# Side-chain replacements in a nanobody against a phage repressor protein

The site on this phage repressor protein from Sphingomonadales poses a problem of mixed chemistry. Its strands carry aliphatic side chains and methionine, while acidic loops and lysines lie close by. A binder has to cover the nonpolar surface while accommodating the charges around it.

Target sequence: MEPAAQRAVLEALMAEQGVSFAELSRVIGRNAAYLQQYVRRGSPRELAERDRALLARFFGVAEARLGGREAEGLAEIARLDVRASAGPGRMADDEAARRPGALSQALLRELGVRPAAASMIRVEGDSMEPTLSDGDEILVDRDRREVRGKGGIYVIRLDGALMVKRLRVALGGVEIVSDNPDWPVKVRALRDVEVIGRVAWLGRALL

Starting nanobody (VHH) sequence: DVQLQASGGGSVQAGGSLRLSCVASQNIFDFSSSGWYRQVPGSQRERVALISGSRIKYAGSVEGRFTISRDNAKNSIYLQMNNLKPEDSAVYYCRAALLESYWGQGTQVTVSS

The predicted pose of the binder on its target:
């Protein structure tokens, strides 16, 4: 967005709310002349990120309307809802209460993943080596539940257990494949497999 | 709905042997990284043995004495415990790890001097 367009949007929002430059400058913790200089003199040429965020919050609009980067916006990605298994000790797995993941909205757009359909989950174990490693964060697209002929990596529920596996279409069902060859391929009836979503992306710390 | 049932614990004198079994209600061991853990009251659960595909790992305190195995046809994993020592006394739990961890209810092992 061009700087002049950003200034015009700010003026329109101010007019809509009936606020003056001086009032709004003080609301964001700047001297009374600050926003008038920005709008009238182009000084500063661009709003500081802090100032833009405060203004967006004040007007209840997206930062992108005031020149924030749309591609820089982060989407908060919920953790996949994981239900506890039966057992004597649920390990400190208020992991489900961990902070949501964050990925850029540009990345989600490139992947074709709606933020509301996106979930993050951490890979446990080595059954998907070398494709997925223990500790990898994976992005699951819950809108993509159809098993395609080429196959793909999915989060599924099978016999009550949640897992990440490669699925391939087969006669009479679906092949459930661990990419690590130490696990056997299993074929199950399609009705036995609840597809939660397709894995679209992984994040891995290399340090 | 996934249920793990651990069994085979009991009392034995030092130097004796026990074999633990863990049976799953489903074919979960076909897909999981699995193992045995033990817990003494007041302490945290510690891993004793891990079987993950063909890879096997043991805690140093049991290496050479304990053997983990998996029988996918019986939906089971086992822990053969030989040359038992009093410090091996604990509740033993089996685990199957996928995106969630599934635990057995535990079986008591007591080794007397």
């Amino acid at each position: 967005m061009e700087p002049a367009a950003q200034r015009a949007v700010l003026e329109a929002l101010m007019a809509e709310q009936g606020v003056s430059f001086a009032e709004l400058s003080r609301v964001i913790g700047r001297n009374a002349a600050y926003l008038q200089q920005y709008v009238r003199r182009g000084s500063p040429r661009e709003l500081a990120e802090r100032d833009r965020a405060l203004l967006a919050r004040f007007f209840g609009v997206a930062e992108a309307r005031l020149g924030g980067r749309e591609a820089e916006g982060l989407a908060e990605i919920a953790r996949l809802d994981v239900r506890a298994s039966a057992g004597p000790g649920r390990m400190a797995d208020d992991e489900a209460a961990r902070r949501p993941g964050a990925l850029s909205q540009a990345l989600l757009r490139e992947l074709g993943v709606r933020p509301a359909a996106a979930s993050m989950i951490r890979v446990e174990g080595d059954s998907m080596e070398p494709t997925l490693s223990d500790g990898d964060e994976i992005l699951v697209d819950r809108d993509r539940r159809e098993v395609r002929g080429k196959g793909g990596i999915y989060v599924i529920r099978l016999d009550g257990a949640l897992m990440v596996k490669r699925l391939r279409v087969a006669l009479g069902g679906v092949e459930i494949v661990s990419d690590n060859p130490d696990w056997p391929v299993k074929v199950r009836a399609l009705r036995d497999v609840e597809v939660i979503g397709r894995v679209a992306w992984l994040g891995r710390a290399l340090l | 709905d996934v249920q793990l049932q651990a069994s085979g614990g009991g009392s034995v004198q030092a130097g004796g042997s026990l074999r633990l079994s863990c049976v799953a209600s489903q074919n979960i061991f076909d897909f999981s990284s699995s193992g045995w853990y033990r817990q003494v009251p007041g302490s945290q659960r510690e891993r004793v043995a891990l079987i993950s595909g063909s890879r096997i790992k043991y805690a140093g305190s049991v290496e050479g004495r304990f053997t983990i195995s998996r029988d996918n046809a019986k939906n089971s994993i086992y822990l053969q415990m030989n040359n038992l020592k009093p410090e091996d006394s604990a509740v033993y739990y089996c685990r199957a790890a996928l995106l969630e961890s599934y635990w057995g209810q535990g079986t008591q092992v007591t080794v007397s001097s």

Residues are numbered sequentially along each chain, not by an antibody scheme. All structures and effects of sequence changes are inferred from computation, not measured. Each candidate makes one replacement in the running best and is compared with it.

## S52R

Replacing Ser52 in the binder's CDR2 with arginine is predicted to diminish binding. The serine hydrogen-bonds to target Asp126, whereas arginine forms a salt bridge with it and lies against target Trp183. Binder Arg55 also gains a salt bridge, to target Asp182, but binder Ser54 loses its side-chain bond to that residue and Phe31 leaves target Ile176. These disturbances may outweigh the new charge pairs.

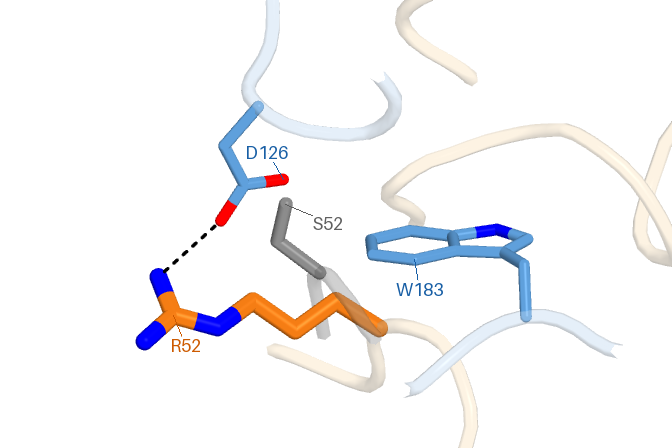
S52R beside target Asp126 and Trp183, with the old side chain in gray, the new one in orange and target residues in blue. These views use one predicted model apiece and draw its polar contacts as dashes; only those that persist from model to model count as bonds in the text.

## E100L

With leucine in place of Glu100 in CDR3, the candidate is more likely to bind, by the model. The glutamate touches target Val82 and Leu162, hydrogen-bonds to the Arg83 backbone and forms a salt bridge with Arg157. Leucine gives up those polar links and rests against target Val82, Glu95 and Ile121.

Next door, binder Leu99 gains contact with target Val123 and switches its backbone hydrogen bond from Leu162 to Glu124. A nonpolar side chain probably suits these largely aliphatic surroundings and lets the loop settle differently. E100L is carried forward.

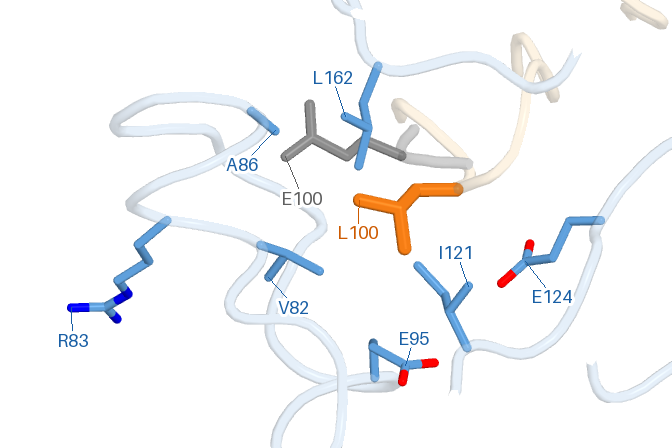
E100L with target Val82, Arg83, Glu95, Ile121 and Leu162.

## S33F

The predicted effect of S33F, in CDR1, is strongly negative. The serine only grazes target Gly125, Asp126 and Trp183, and the phenylalanine settles against Gly125. Binder Ser32 loses its backbone bond to Trp183, while Ala97 and Leu99 lose their packing against target Glu124 and Val123, respectively. A large ring seems hard to fit beside this target loop without displacing its neighbors.

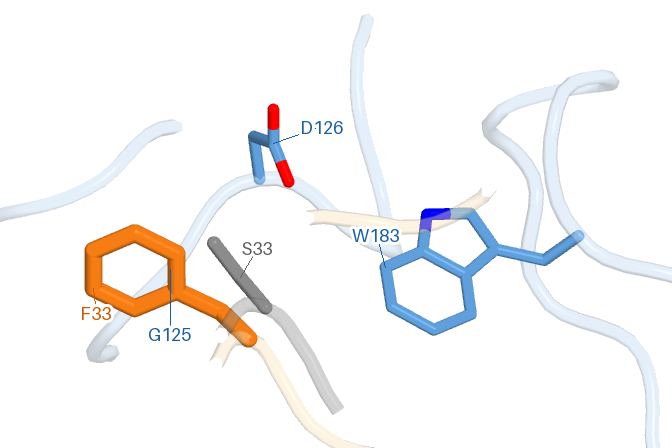
S33F near target Gly125, Asp126 and Trp183.

## F31S

Serine at CDR1 position 31 makes the candidate less likely to bind, by the model. The original phenylalanine lies against target Leu158, Met163, Lys165, Ile176 and Lys186. Serine keeps the backbone hydrogen bond to Lys165 and adds a bond to Lys186, but loses all of that packing. A small polar group apparently cannot stand in for a ring that covers hydrophobic residues and lysine side chains.

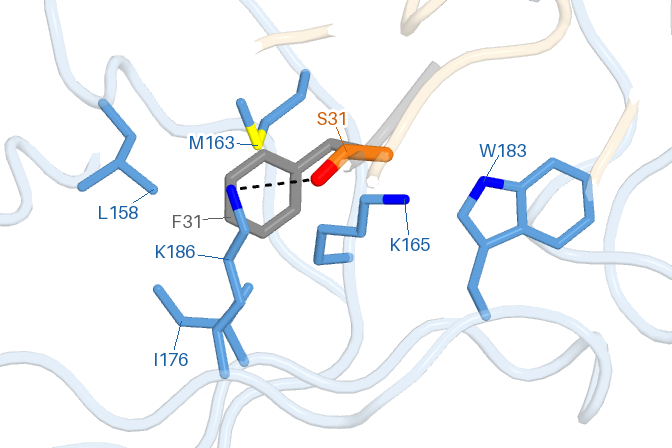
F31S among target Leu158, Met163, Lys165, Ile176 and Lys186.

## S101D

S101D, in CDR3, is predicted to diminish binding sharply. The serine hydrogen-bonds to target Glu124. Aspartate loses that bond and puts a negative charge against the glutamate, while binder Leu100 loses contact with target Ile121. Exchanging a hydrogen-bond partner for a repelling carboxylate is the likely cause.

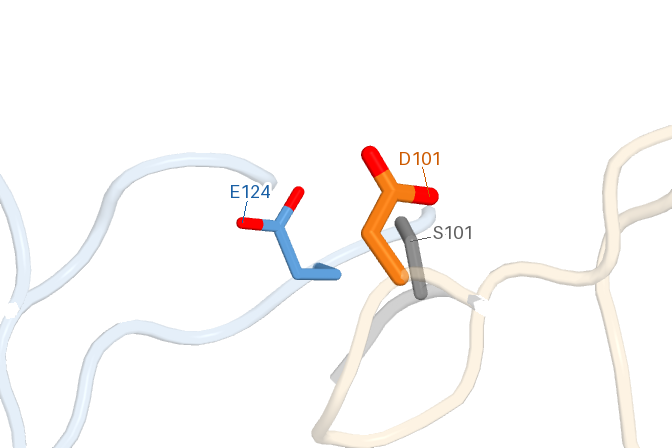
S101D next to target Glu124.

## S32V

Valine in place of Ser32 in CDR1 leaves the candidate far less likely to bind, by the model. The serine's backbone hydrogen-bonds to target Trp183, which valine hardly reaches. In CDR3, binder Leu99 loses its backbone bond to target Glu124, and Leu100 leaves target Glu95. Valine offers the same backbone groups as serine, so its branched side chain may act indirectly, by altering how the loops sit.

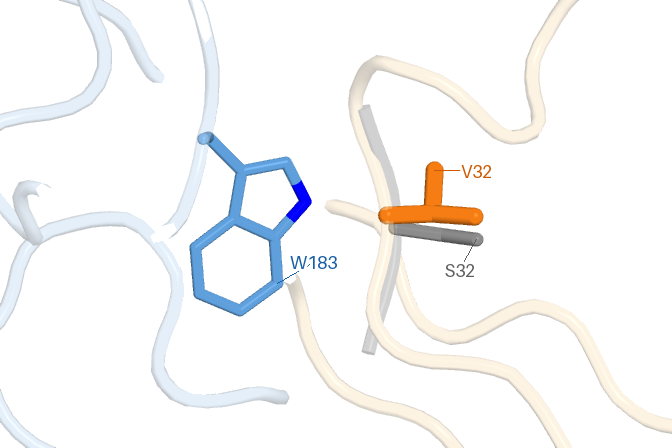
S32V beside target Trp183.

## L99Y

For L99Y, in CDR3, the predicted effect is large and negative. The leucine nestles among target Ile121, Val123, Val155, Leu162, Met163 and Val164. Tyrosine keeps the backbone bond to target Glu124 and reaches Val82, but loses Val123 and Val155. Binder Leu100 also parts from target Glu95 and Ile121. The long, flat side chain appears to fit this hydrophobic pocket poorly.

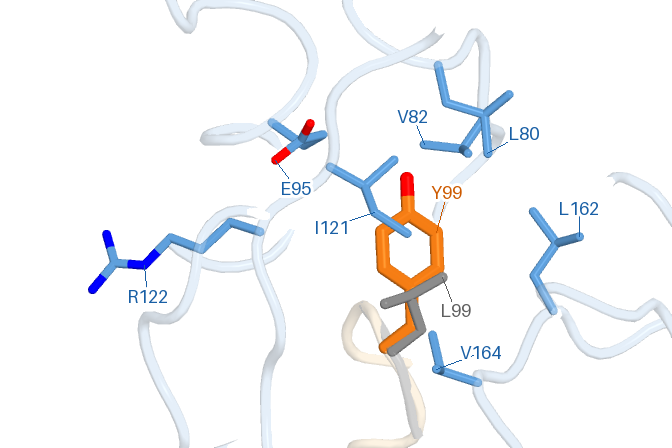
L99Y with target Val82, Ile121, Leu162 and Val164.

## L99M

Methionine at the same CDR3 position is also predicted to diminish binding greatly. It retains most of leucine's partners, exchanging target Val123 for Ile138, and its backbone bonds to target Leu162 instead of Glu124. Since methionine is nonpolar and close to leucine in size, hydrophobicity alone seems insufficient. The pocket may prefer leucine's branched shape to a flexible, straight chain.

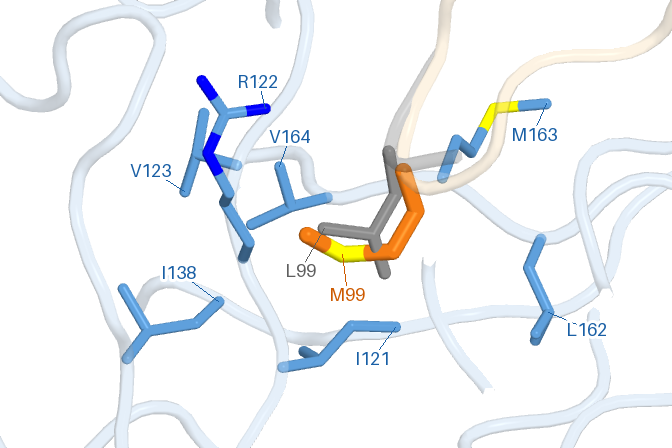
L99M among target Ile121, Val123, Ile138, Leu162, Met163 and Val164.

## R55K

Exchanging Arg55 in CDR2 for lysine leaves predicted binding essentially unchanged. Both side chains make only marginal contact with target Asp182. A replacement that conserves charge at the rim of the interface has little to disturb, and the running best keeps its arginine.

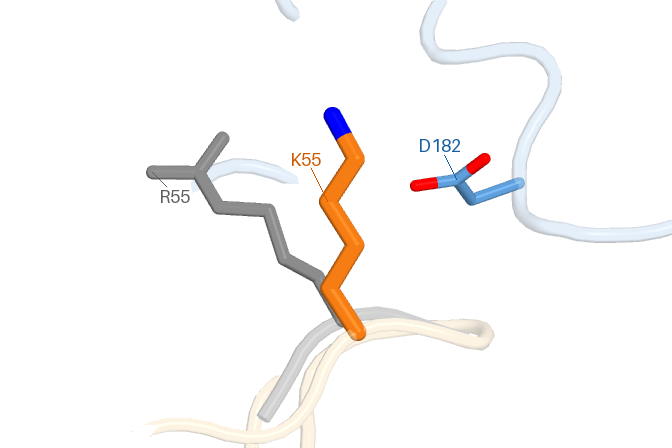
R55K near target Asp182.

## F31D

The model finds the candidate with F31D, in CDR1, less likely to bind. Aspartate forms a salt bridge with target Lys186 but forfeits the ring's packing and the backbone bond to Lys165. Binder Gln26 also leaves target Asp159, and Ser32 loses its bond to target Trp183. As with serine, a polar link to the lysine does not seem to repay the loss of nonpolar coverage.

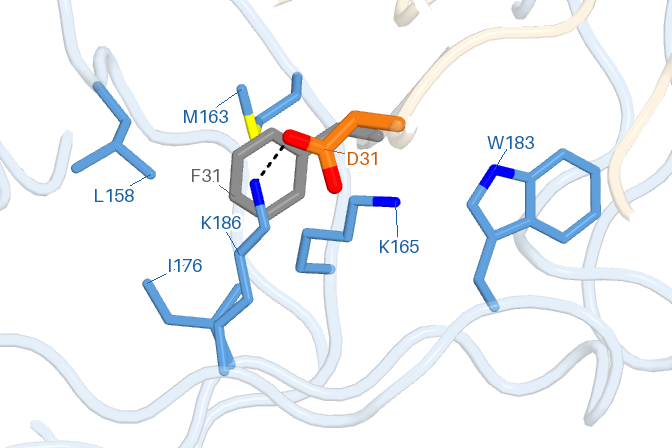
F31D with target Leu158, Met163, Lys165, Ile176, Trp183 and Lys186.

## L99F

Phenylalanine in place of Leu99 in CDR3 has a strongly negative predicted effect. It keeps the backbone bond to target Glu124 and most of the pocket contacts, gaining Ile138 and losing Leu162. Binder Leu100 loses touch with target Glu95. These modest changes do not explain so large a drop, although the result suggests that tyrosine's difficulty goes beyond its hydroxyl group.

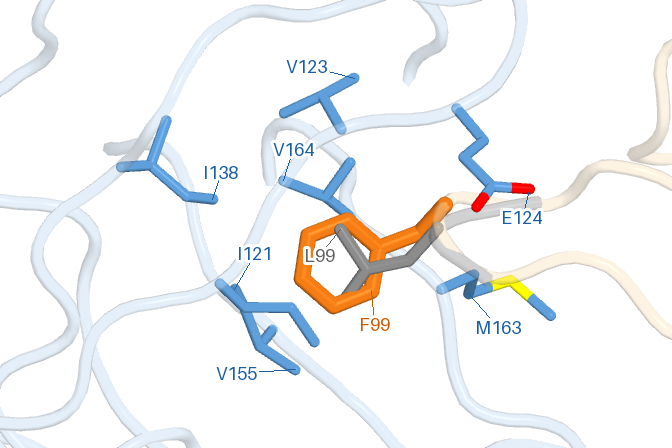
L99F among target Ile121, Val123, Ile138, Val155, Met163 and Val164.

## F31Y

With tyrosine at CDR1 position 31, the candidate is about as likely to bind as the running best, by the model. Tyrosine preserves all of phenylalanine's packing and its backbone bond to target Lys165, and adds hydrogen bonds to target Trp183 and Arg188. Together with the serine and aspartate results, this points to the ring as the useful feature, with the extra bonds adding little. Phe31 is retained.

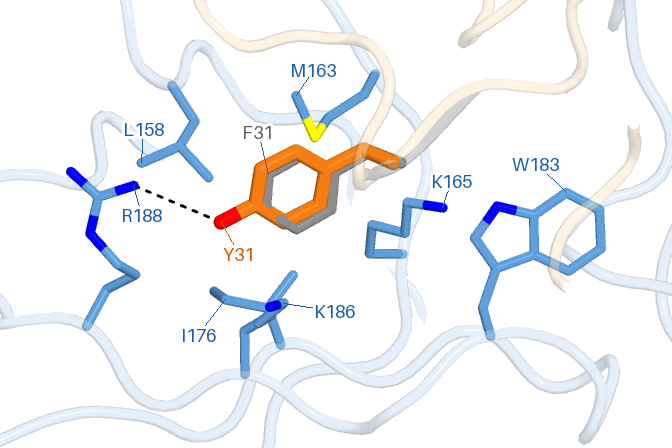
F31Y with target Leu158, Met163, Lys165, Ile176, Trp183, Lys186 and Arg188.

## L99H

Histidine at CDR3 position 99 is predicted to diminish binding severely. Of leucine's partners in the target, only Val123 and Val164 remain, and the backbone bond to Glu124 disappears. A polar ring is probably ill suited to this aliphatic pocket. Like the tyrosine, methionine and phenylalanine results, this is consistent with a need for leucine's particular shape.

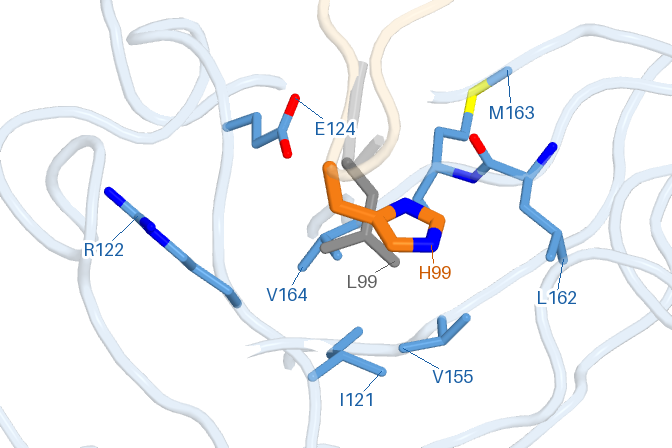
L99H with target Ile121, Glu124, Val155, Leu162, Met163 and Val164.

## D30W

The predicted effect of D30W, in CDR1, is neutral. Aspartate lies against target Lys186 and forms a salt bridge with it, whereas tryptophan rests on Lys186 and Pro184. Either the added packing offsets the lost charge pair or neither contributes much. The running best keeps Asp30.

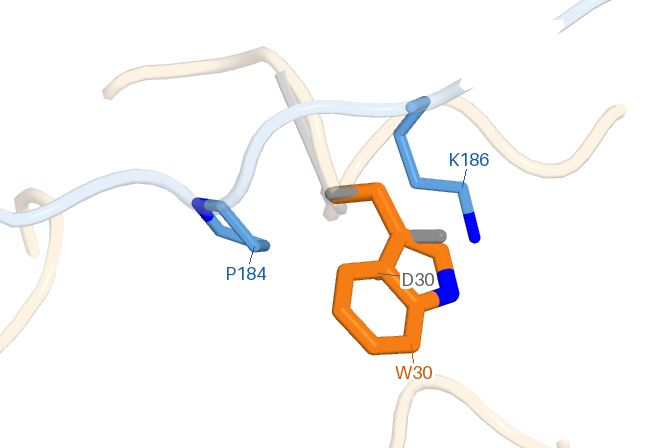
D30W beside target Pro184 and Lys186.

## L98P

Replacing Leu98 in CDR3 with proline is predicted to boost binding. Both residues contact target Met163, but proline also makes a backbone hydrogen bond with target Val164. It must do so through its carbonyl, since it has no amide hydrogen.

In CDR1, binder Ile28 now meets target Ala161, and Ser33 bonds to the side chain and backbone of target Asp126. Binder Leu100 gives up target Glu95 and Ile121. A compact residue that restricts the backbone may help seat CDR3 against the target strand. L98P joins E100L in the running best.

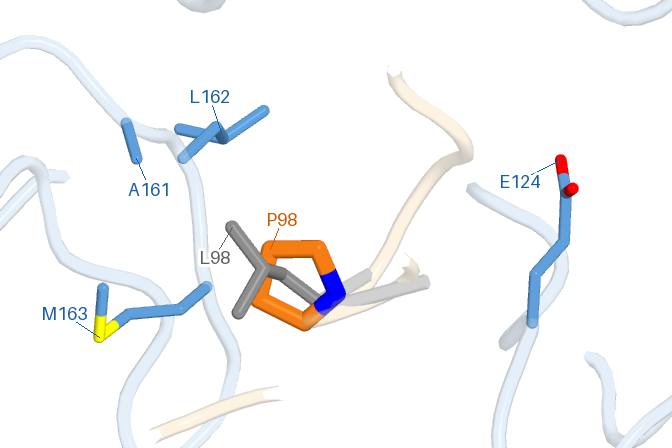
L98P with target Glu124, Ala161, Leu162 and Met163.

## S54G

S54G, in CDR2, makes no appreciable difference to predicted binding. The serine hydrogen-bonds to target Asp182, while glycine, lacking a side chain, scarcely contacts it. The bond seems dispensable, perhaps because water can satisfy the same groups. Ser54 stays in the running best.

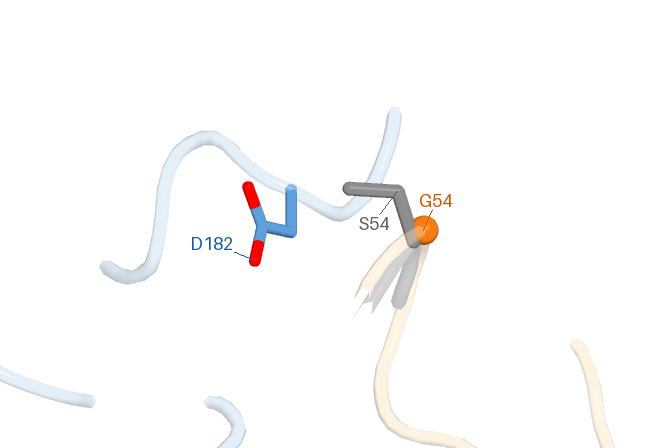
S54G near target Asp182.

## S52E

Glutamate at CDR2 position 52 leaves the candidate about equally likely to bind, by the model. It replaces serine's hydrogen bond to target Asp126 with a close approach of like charges, while binder Leu100 and Tyr102 gain contact with target Met91. Those distant gains might compensate, but the contacts do not settle the matter. Given the earlier arginine result, simple charge matching is a poor guide here. Ser52 is kept.

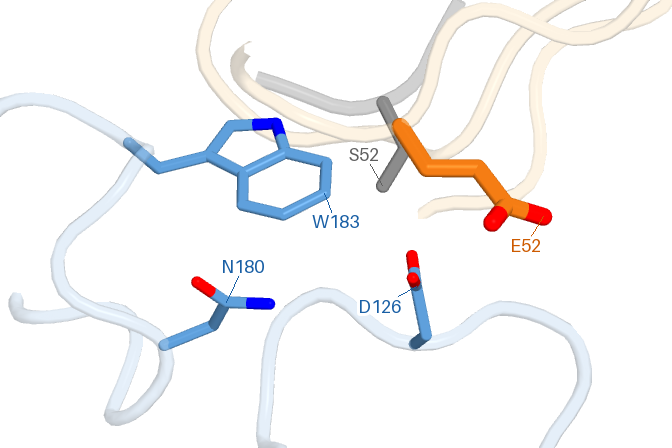
S52E with target Asp126, Asn180 and Trp183.

## P98V

Changing Pro98 in CDR3 to valine has a negligible predicted effect. Valine preserves both the contact with target Met163 and the backbone bond with Val164, although binder Ser33 loses its bond to the backbone of target Asp126. Proline's ring is therefore probably not essential. Both residues are smaller and more constraining than leucine, which may favor the backbone pairing they share. Pro98 is retained.

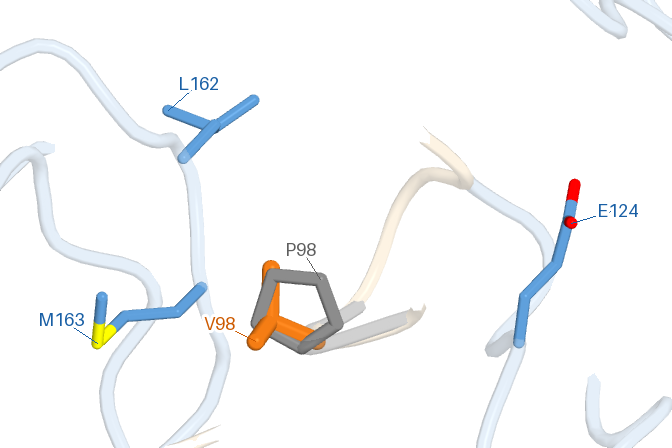
P98V beside target Glu124, Leu162 and Met163.

## The design with L98P and E100L

The best design overall carries L98P and E100L. The model finds it far more likely to bind than the starting nanobody and is confident in its predicted interface.

Final sequence: DVQLQASGGGSVQAGGSLRLSCVASQNIFDFSSSGWYRQVPGSQRERVALISGSRIKYAGSVEGRFTISRDNAKNSIYLQMNNLKPEDSAVYYCRAAPLLSYWGQGTQVTVSS

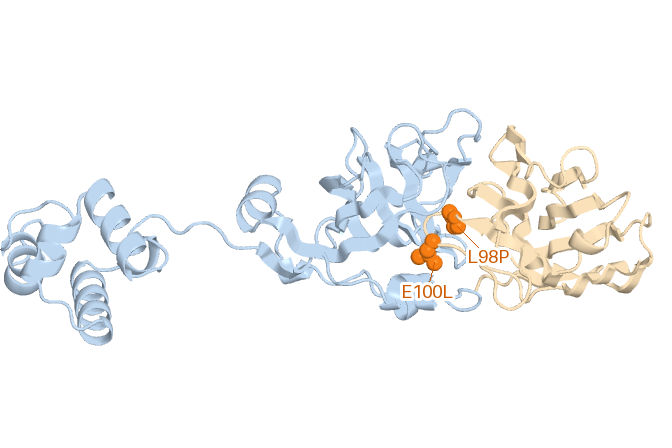
The whole final complex, with the target in pale blue, the binder in pale orange and the side chains changed by L98P and E100L as orange spheres.

## What the predictions favor at this site

The predictions favor a largely nonpolar CDR3 that pairs with the target's backbone. Binder position 99 calls for leucine in the pocket formed by target Ile121, Val123, Val155 and Leu162 to Val164; methionine and every ring tried there are strongly disfavored. Binder position 98 suits proline or valine, lying against target Met163 and bonding to the Val164 backbone. Position 100 prefers leucine to glutamate, and in the final design it touches target Val82, Arg90 and Leu162. Position 101 is better served by serine, which bonds to target Glu124, than by aspartate.

In the binder's CDR1, the predictions favor phenylalanine or tyrosine at position 31, covering the target patch around Leu158, Met163 and Ile176. Serine is preferred at positions 32 and 33 over the bulkier nonpolar residues tried. Binder positions 30, 54 and 55 each tolerate the one replacement tested, and position 52 accepts glutamate but disfavors arginine. Binder Arg95, Tyr102 and Trp103 also contact the target, but their importance is untested.

The predictions argue against reshaping the leucine at binder position 99, crowding positions 32 and 33, placing a carboxylate beside target Glu124, and giving up nonpolar packing for a salt bridge.